User: This nanobody covers a patch of the bacterial thiamine biosynthesis protein ThiS where a strand lies beside a helix.

Target: MLNISVNNQEFSVAEDCNLVQLILAAGFADQRIALAVNGEFVPKAQYSTTQLSQRDRVDIVKPIGGG

Starting nanobody: QVQLVESGGGSVQAGGSLRLSCAASGNTYSIKAMGWFRQAPGKEREGVAALSGFGVLTYYADSVKGRFTVSLDNAKNTVYLQMNSLKPEDTALYYCAAADIASYLVLYRPSLYDYWGQGTQVTVSA

Predicted complex (target, then binder):
Amino acid sequence: MLNISVNNQEFSVAEDCNLVQLILAAGFADQRIALAVNGEFVPKAQYSTTQLSQRDRVDIVKPIGGG
Amino acid sequence: QVQLVESGGGSVQAGGSLRLSCAASGNTYSIKAMGWFRQAPGKEREGVAALSGFGVLTYYADSVKGRFTVSLDNAKNTVYLQMNSLKPEDTALYYCAAADIASYLVLYRPSLYDYWGQGTQVTVSA
């Protein structure tokens, strides 16, 4: 299990968890989002191949003011 | 639509262990998160441990990290709470809860849970 943060809240994830699985479990499925790992933007095309490491900081945001 | 039944509560001495179980029945297909909350007399209900996305994302309260482990048996629609190194301050009524939504917020916010069990008492004596 990896200890990571999502939007400044600590969680545990499986070591083989990719960002597609994380986005789904965190409740952002089918949403327009921006995602960063440790302050580095991750394009949507890389979600399924991006692996997490211990103590990674994941930030997931939705556009503000849009509909 | 969903019924939750807790079991495994009881009395133990400090340092002891208990394993709680929560079996879900009914329309369990809709469940996206399950977790454990507790309430001691005179205190607010607080989150203990929870899972979202069939165990992909797991939450623990700081007060229980390293001592408690939440796990899920998908085939049985049952969530467990293994409680080790119990302390008197762990004494509380423990509730199982389930939610129809997946969200990182649901894992520690009781107001987002749709279904609740009746609770099982855990008492830890010094």

What holds the two together?

Model: Every structure and binding effect here comes from computation, not measurement. Numbering runs sequentially along each chain, with no antibody scheme. The binder's CDR2 and CDR3 loops cover the target's Phe11 in the strand and Ala25 and Ala26 in the helix, with hydrogen bonds to target Asn7 and Ser12 on either side. Each candidate is compared with the baseline, the best design so far.

User: The first candidate is Val56Trp/Ser103Val. In CDR2, Val56 rests against target Gln21 and Ala25, while Ser103 in CDR3 grazes Ala25, Ala26 and Gly27. What happens?

Model: Computed binding goes down sharply, and no reliable complex emerges. Both side chains grow beside the helix, so crowding is plausible, though either could be responsible.

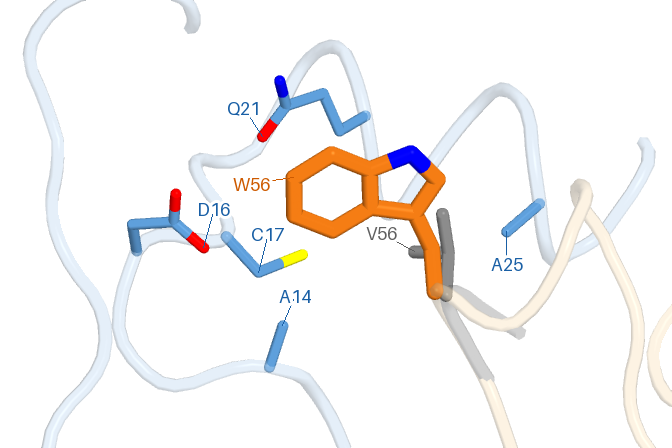
Val56Trp near target Gln21 and Ala25, with the old side chain gray, the new one orange and target residues blue. In every panel, a dashed line is a polar contact in that particular model; the text counts only contacts that most of the models share.

User: What about Val56Ser/Thr58Ser/Tyr104Trp? Val56 meets the helix, and Thr58 in CDR2 makes a backbone hydrogen bond with target Ser12. Tyr104 in CDR3 contacts target Asn7, Phe11, Ala26 and Phe28, hydrogen bonding to Asn7 and, backbone to backbone, to Ala26.

Model: This is expected to be a far weaker binder, with no trustworthy placement. Serine offers less nonpolar surface, and tryptophan may not fit the tyrosine's space, but the effects cannot be separated.

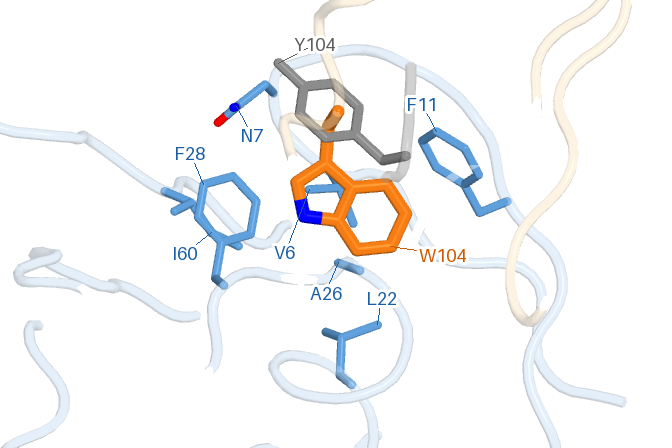
Tyr104Trp among target Asn7, Phe11, Ala26 and Phe28.

User: And Ser52Thr? This CDR2 serine hydrogen bonds to the backbone of target Ala25.

Model: The predicted effect is positive, and this becomes the baseline. Thr52 trades the hydrogen bond for packing against Ala25, and binder Tyr108 adds target Phe11 to its existing contact with Gln9. The extra methyl group probably suits the nonpolar alanine.

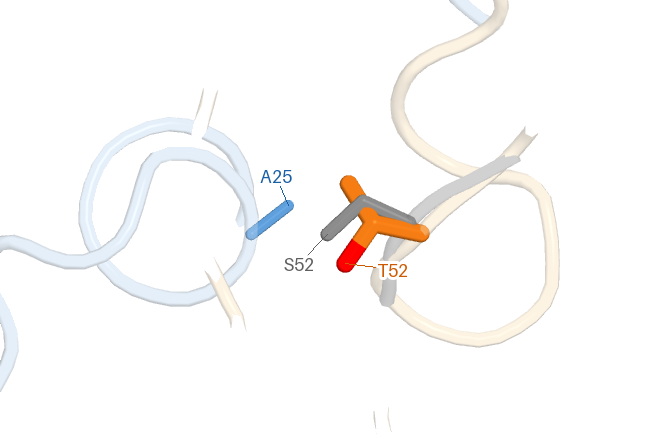
Ser52Thr beside target Ala25.

User: Next is Gly55Tyr/Tyr59Phe/Tyr104Met. In CDR2, Gly55 brushes target Met1 and Tyr59 leans on Phe11. Tyr104 reaches from Asn7 to Phe28.

Model: The combination is computed to be strongly unfavorable, and its binding mode is uncertain. Methionine lacks the ring and hydroxyl of Tyr104, a possible cause, but replacing glycine could also strain CDR2.

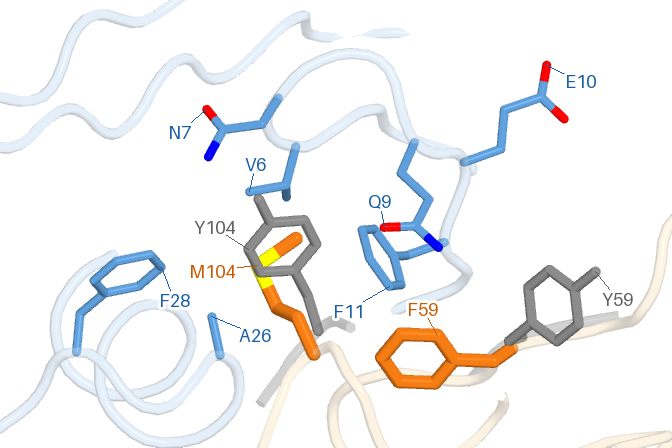
Tyr104Met and Tyr59Phe near target Asn7, Phe11, Ala26 and Phe28.

User: How does Thr58Ile/Ala102Leu/Ser111Asp fare? Thr58 has its backbone bond to target Ser12. In CDR3, Ala102 skims target Leu24 through Gly27, and Ser111 has no persistent contact.

Model: It is predicted to improve binding, so all three mutations carry forward. Ile58 keeps the backbone bond and lies against target Met1 and Ser12, Leu102 settles on Ala25, and Asp111 stays clear. More nonpolar contact is a likely reason, though no single mutation can take the credit.

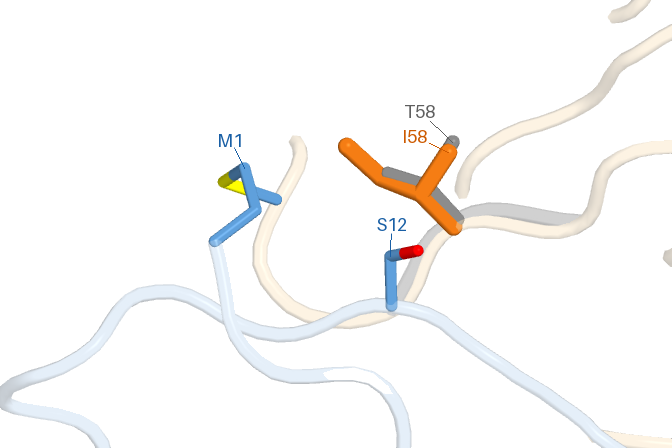
Thr58Ile with target Met1 and Ser12.

User: Leu107 in CDR3 sits against target Phe11. What does Leu107Lys do?

Model: Computed binding goes down. Lys107 still touches Phe11, reaches target Gln9 and hydrogen bonds to the Glu10 backbone. However, binder Tyr104 loses its hydrogen bond to Asn7, and Tyr108 leaves Phe11. The new contacts seem not to repay the disturbance to these neighbors.

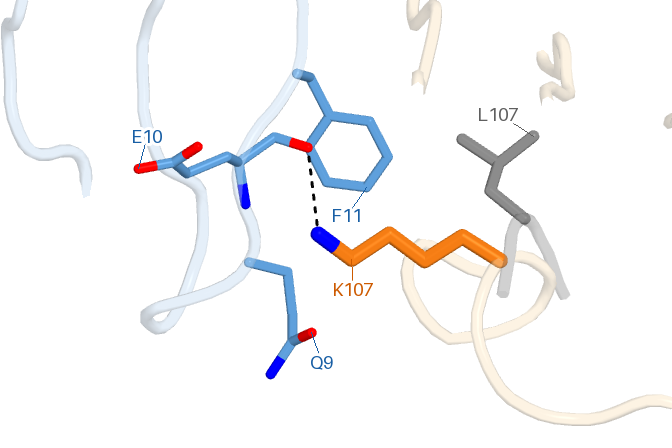
Leu107Lys alongside target Gln9, Glu10 and Phe11.

User: Consider Gly53Asp/Leu57Pro/Tyr108Ile. In CDR2, Gly53 lightly touches target Ala25, and Leu57 spans Phe11, Ala25 and Ala26. Tyr108 in CDR3 covers Gln9 and Phe11.

Model: The predicted effect is strongly negative, leaving no dependable pose to inspect. Proline may distort the backbone next to the bond with target Ser12, and two side chains covering Phe11 change at once.

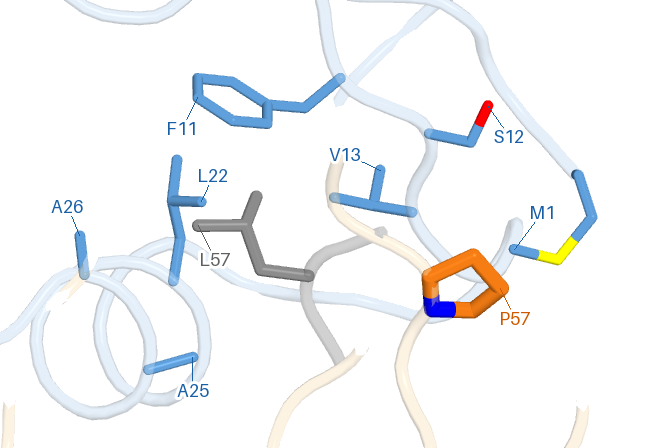
Leu57Pro, overlaid on the baseline pose, near target Phe11, Ser12, Ala25 and Ala26.

User: And Leu57Thr/Leu107Lys/Tyr108Met? All three original residues touch target Phe11, with Leu57 also meeting the helix and Tyr108 meeting Gln9.

Model: This is predicted to impair binding severely, and the docking is unresolved. Leu107Lys is already computed to be unfavorable alone, and the other two mutations probably strip more cover from Phe11.

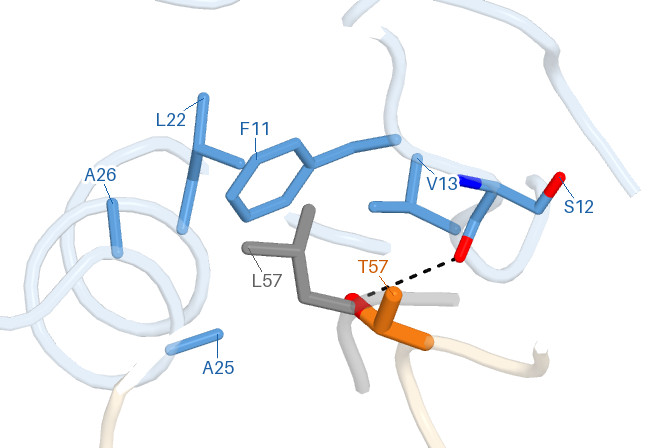
Leu57Thr near target Phe11, Ala25 and Ala26.

User: Phe54Asp/Asp100Arg changes one residue in CDR2 and one in CDR3, neither in steady contact with the target. What is the result?

Model: It is expected to be a stronger binder and becomes the baseline. Asp54 only grazes target Ala25, and Arg100 makes no lasting contact. The contacts do not explain the gain.

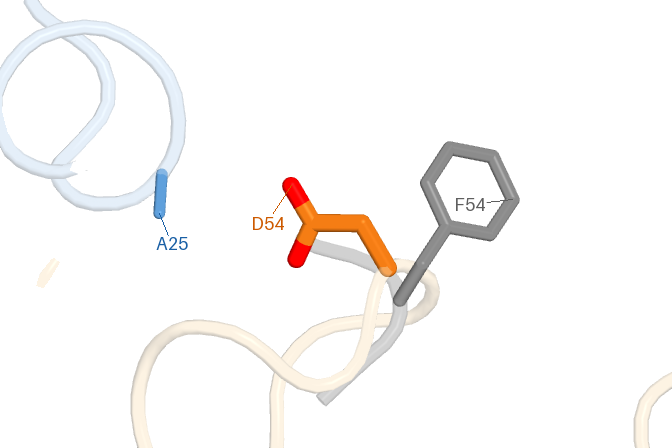
Phe54Asp near target Ala25.

User: What about Asp54Asn/Ile101Arg? Asp54 has that faint touch on target Ala25, while Ile101 in CDR3 has no stable contact.

Model: The pair is computed to be unfavorable. Neither new residue engages the target. Both mutations make the binder more positive, but whether charge is the cause is unclear.

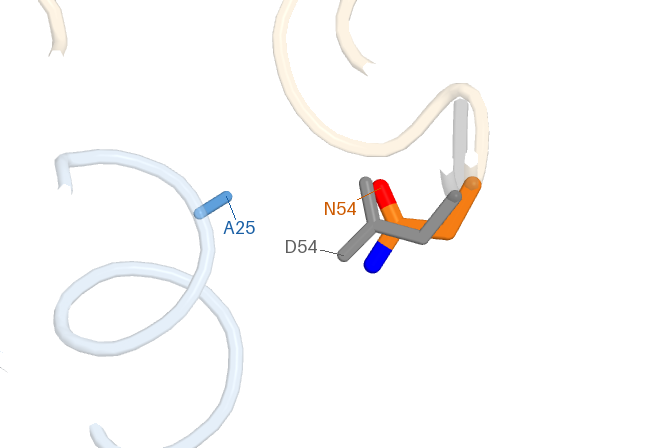
Asp54Asn near target Ala25.

User: Tyr29 in CDR1 makes no consistent target contact. Does Tyr29Phe matter?

Model: Computed binding is essentially unchanged, so the baseline keeps tyrosine. Phe29 also stays off the target, which suggests the hydroxyl contributes little.

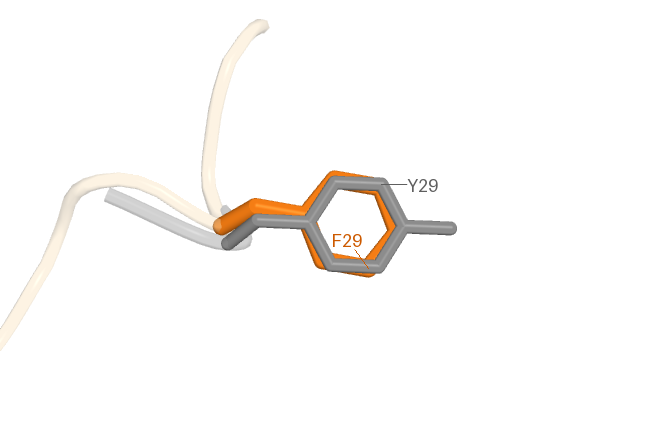
Tyr29Phe, with no target residue close enough to draw.

User: Then comes Leu102Tyr/Tyr104Ser. Leu102 rests on target Ala25, and Tyr104 contacts Asn7, Phe11, Ala26 and Phe28.

Model: Computed binding goes down steeply. Ser104 still touches and hydrogen bonds to Ala26 but loses the other three partners. Tyr102 merely skims the helix, and binder Tyr108 comes off Phe11. Removing the ring at 104 probably leaves a gap, though the change at 102 may contribute.

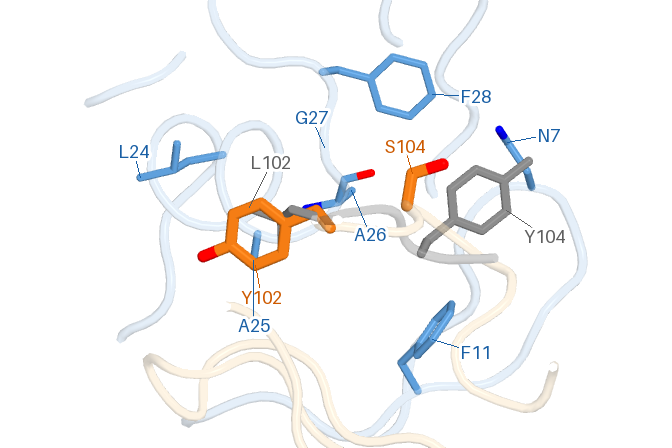
Tyr104Ser and Leu102Tyr with target Asn7, Phe11, Ala25, Ala26 and Phe28.

User: How about Leu107Tyr, replacing the leucine against target Phe11?

Model: The predicted effect is large and negative. Tyr107 keeps Phe11 and hydrogen bonds to the target's Ala25 backbone, but binder Tyr104 loses both its Phe11 contact and its bond to Asn7. Like lysine, this longer side chain appears to unsettle Tyr104.

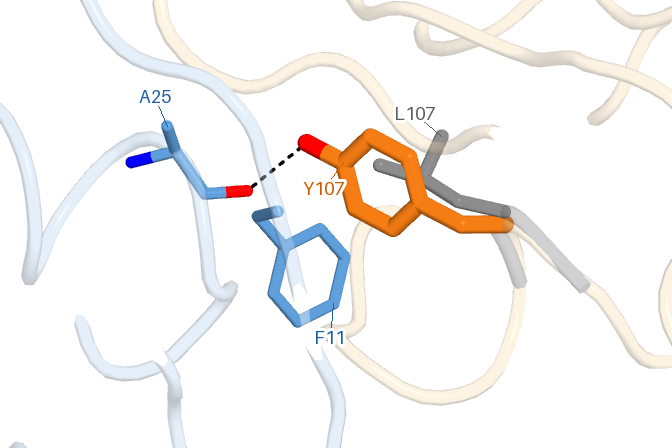
Leu107Tyr with target Phe11 and Ala25.

User: Take Tyr59Glu/Ser103Ile/Tyr108His. Both tyrosines touch target Phe11, Tyr108 also meets Gln9, and Ser103 lies lightly against Ala25 through Gly27.

Model: This is expected to be a much weaker binder, without a credible docked arrangement. Glutamate and histidine may be too polar to cover Phe11, and isoleucine could crowd the end of the helix.

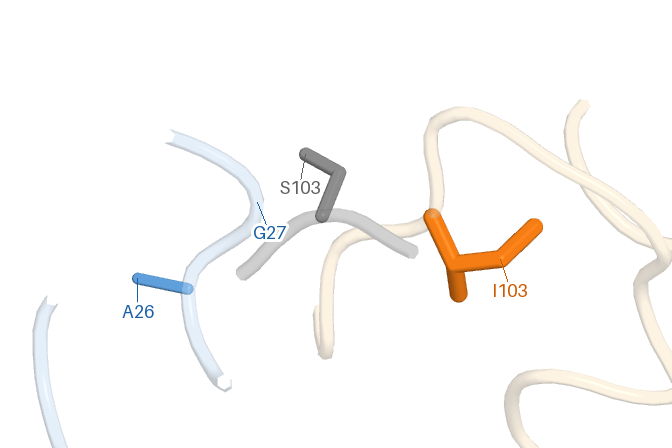
Ser103Ile, overlaid on the baseline pose, near target Ala26 and Gly27.

User: What does Tyr113Leu do? This CDR3 tyrosine has no regular contact with the target.

Model: Computed binding goes up, and the mutation joins the baseline. Leu113 makes no steady contact either, so any explanation, such as a change in loop shape, is conjecture.

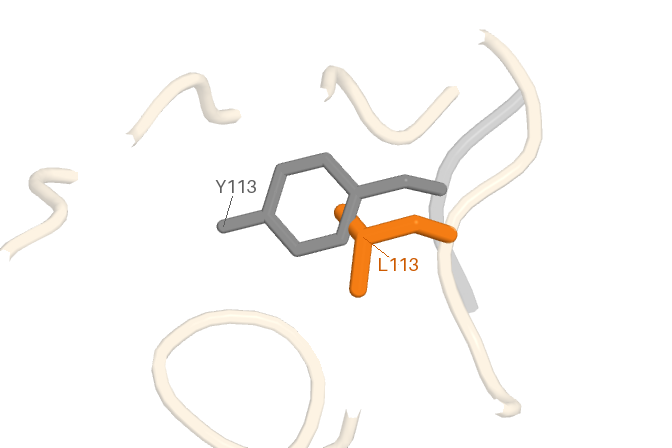
Tyr113Leu, with no target residue near enough to show.

User: And Tyr59Leu/Leu102Glu? Tyr59 lies against target Phe11, and Leu102 against Ala25.

Model: It is predicted to impair binding heavily, and no well-defined complex forms. Losing a ring beside Phe11 or placing a charge against nonpolar Ala25 could each account for it.

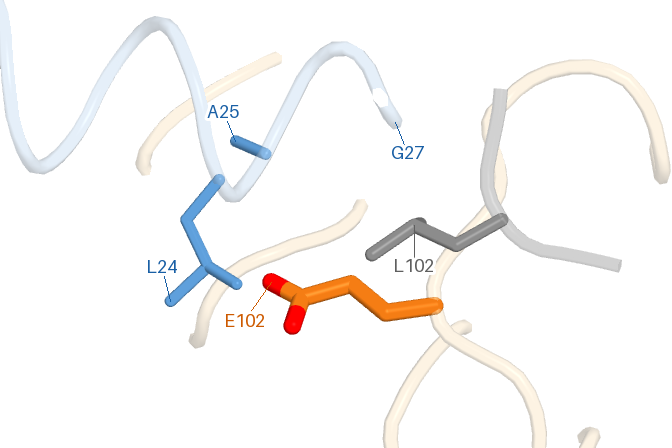
Leu102Glu near target Leu24, Ala25 and Gly27.

User: Which design comes out best?

Model: The one carrying Ser52Thr/Phe54Asp/Thr58Ile/Asp100Arg/Ala102Leu/Ser111Asp/Tyr113Leu. It is expected to be a far stronger binder than the start, with a confidently modelled interface.

Final nanobody: QVQLVESGGGSVQAGGSLRLSCAASGNTYSIKAMGWFRQAPGKEREGVAALTGDGVLIYYADSVKGRFTVSLDNAKNTVYLQMNSLKPEDTALYYCAAARILSYLVLYRPDLLDYWGQGTQVTVSA

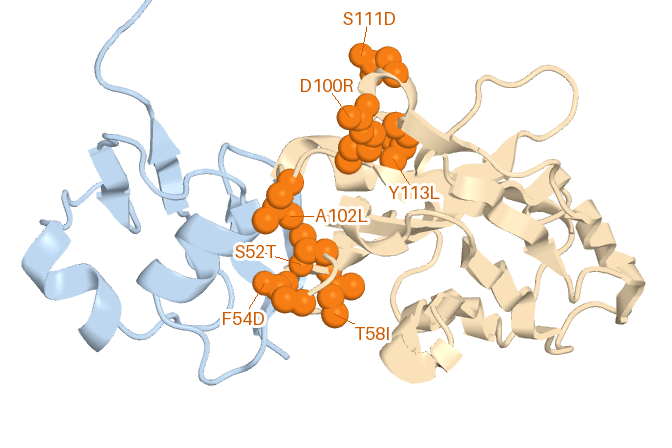
The final complex, with the target pale blue, the binder pale orange and side chains that differ from the start as orange spheres.

User: What does this target want from a binder?

Model: The predictions favor nonpolar and aromatic cover for target Phe11, supplied by binder Leu57, Tyr59, Tyr104, Leu107 and Tyr108. Tyr104 appears central, linking target Asn7 to Ala26 and Phe28. The evidence is most direct at 107, where leucine beats both lysine and tyrosine; the other four change only in combinations.

Against target Ala25, they favor modest aliphatic groups: Val56, Leu102 and the methyl of Thr52. Along the strand, the best design retains the backbone bond from Ile58 to target Ser12 and the salt bridge from framework Lys65 to target Glu10, although binder Asp62 remains near that like charge.

The predictions argue against thinning the cover on Phe11 or adding a hydrogen bond at the expense of Tyr104's contacts. Extra bulk at 56 or 103 is also suspect, though never tried alone. Positions without steady contact, such as 113, can still raise computed binding and are worth exploring.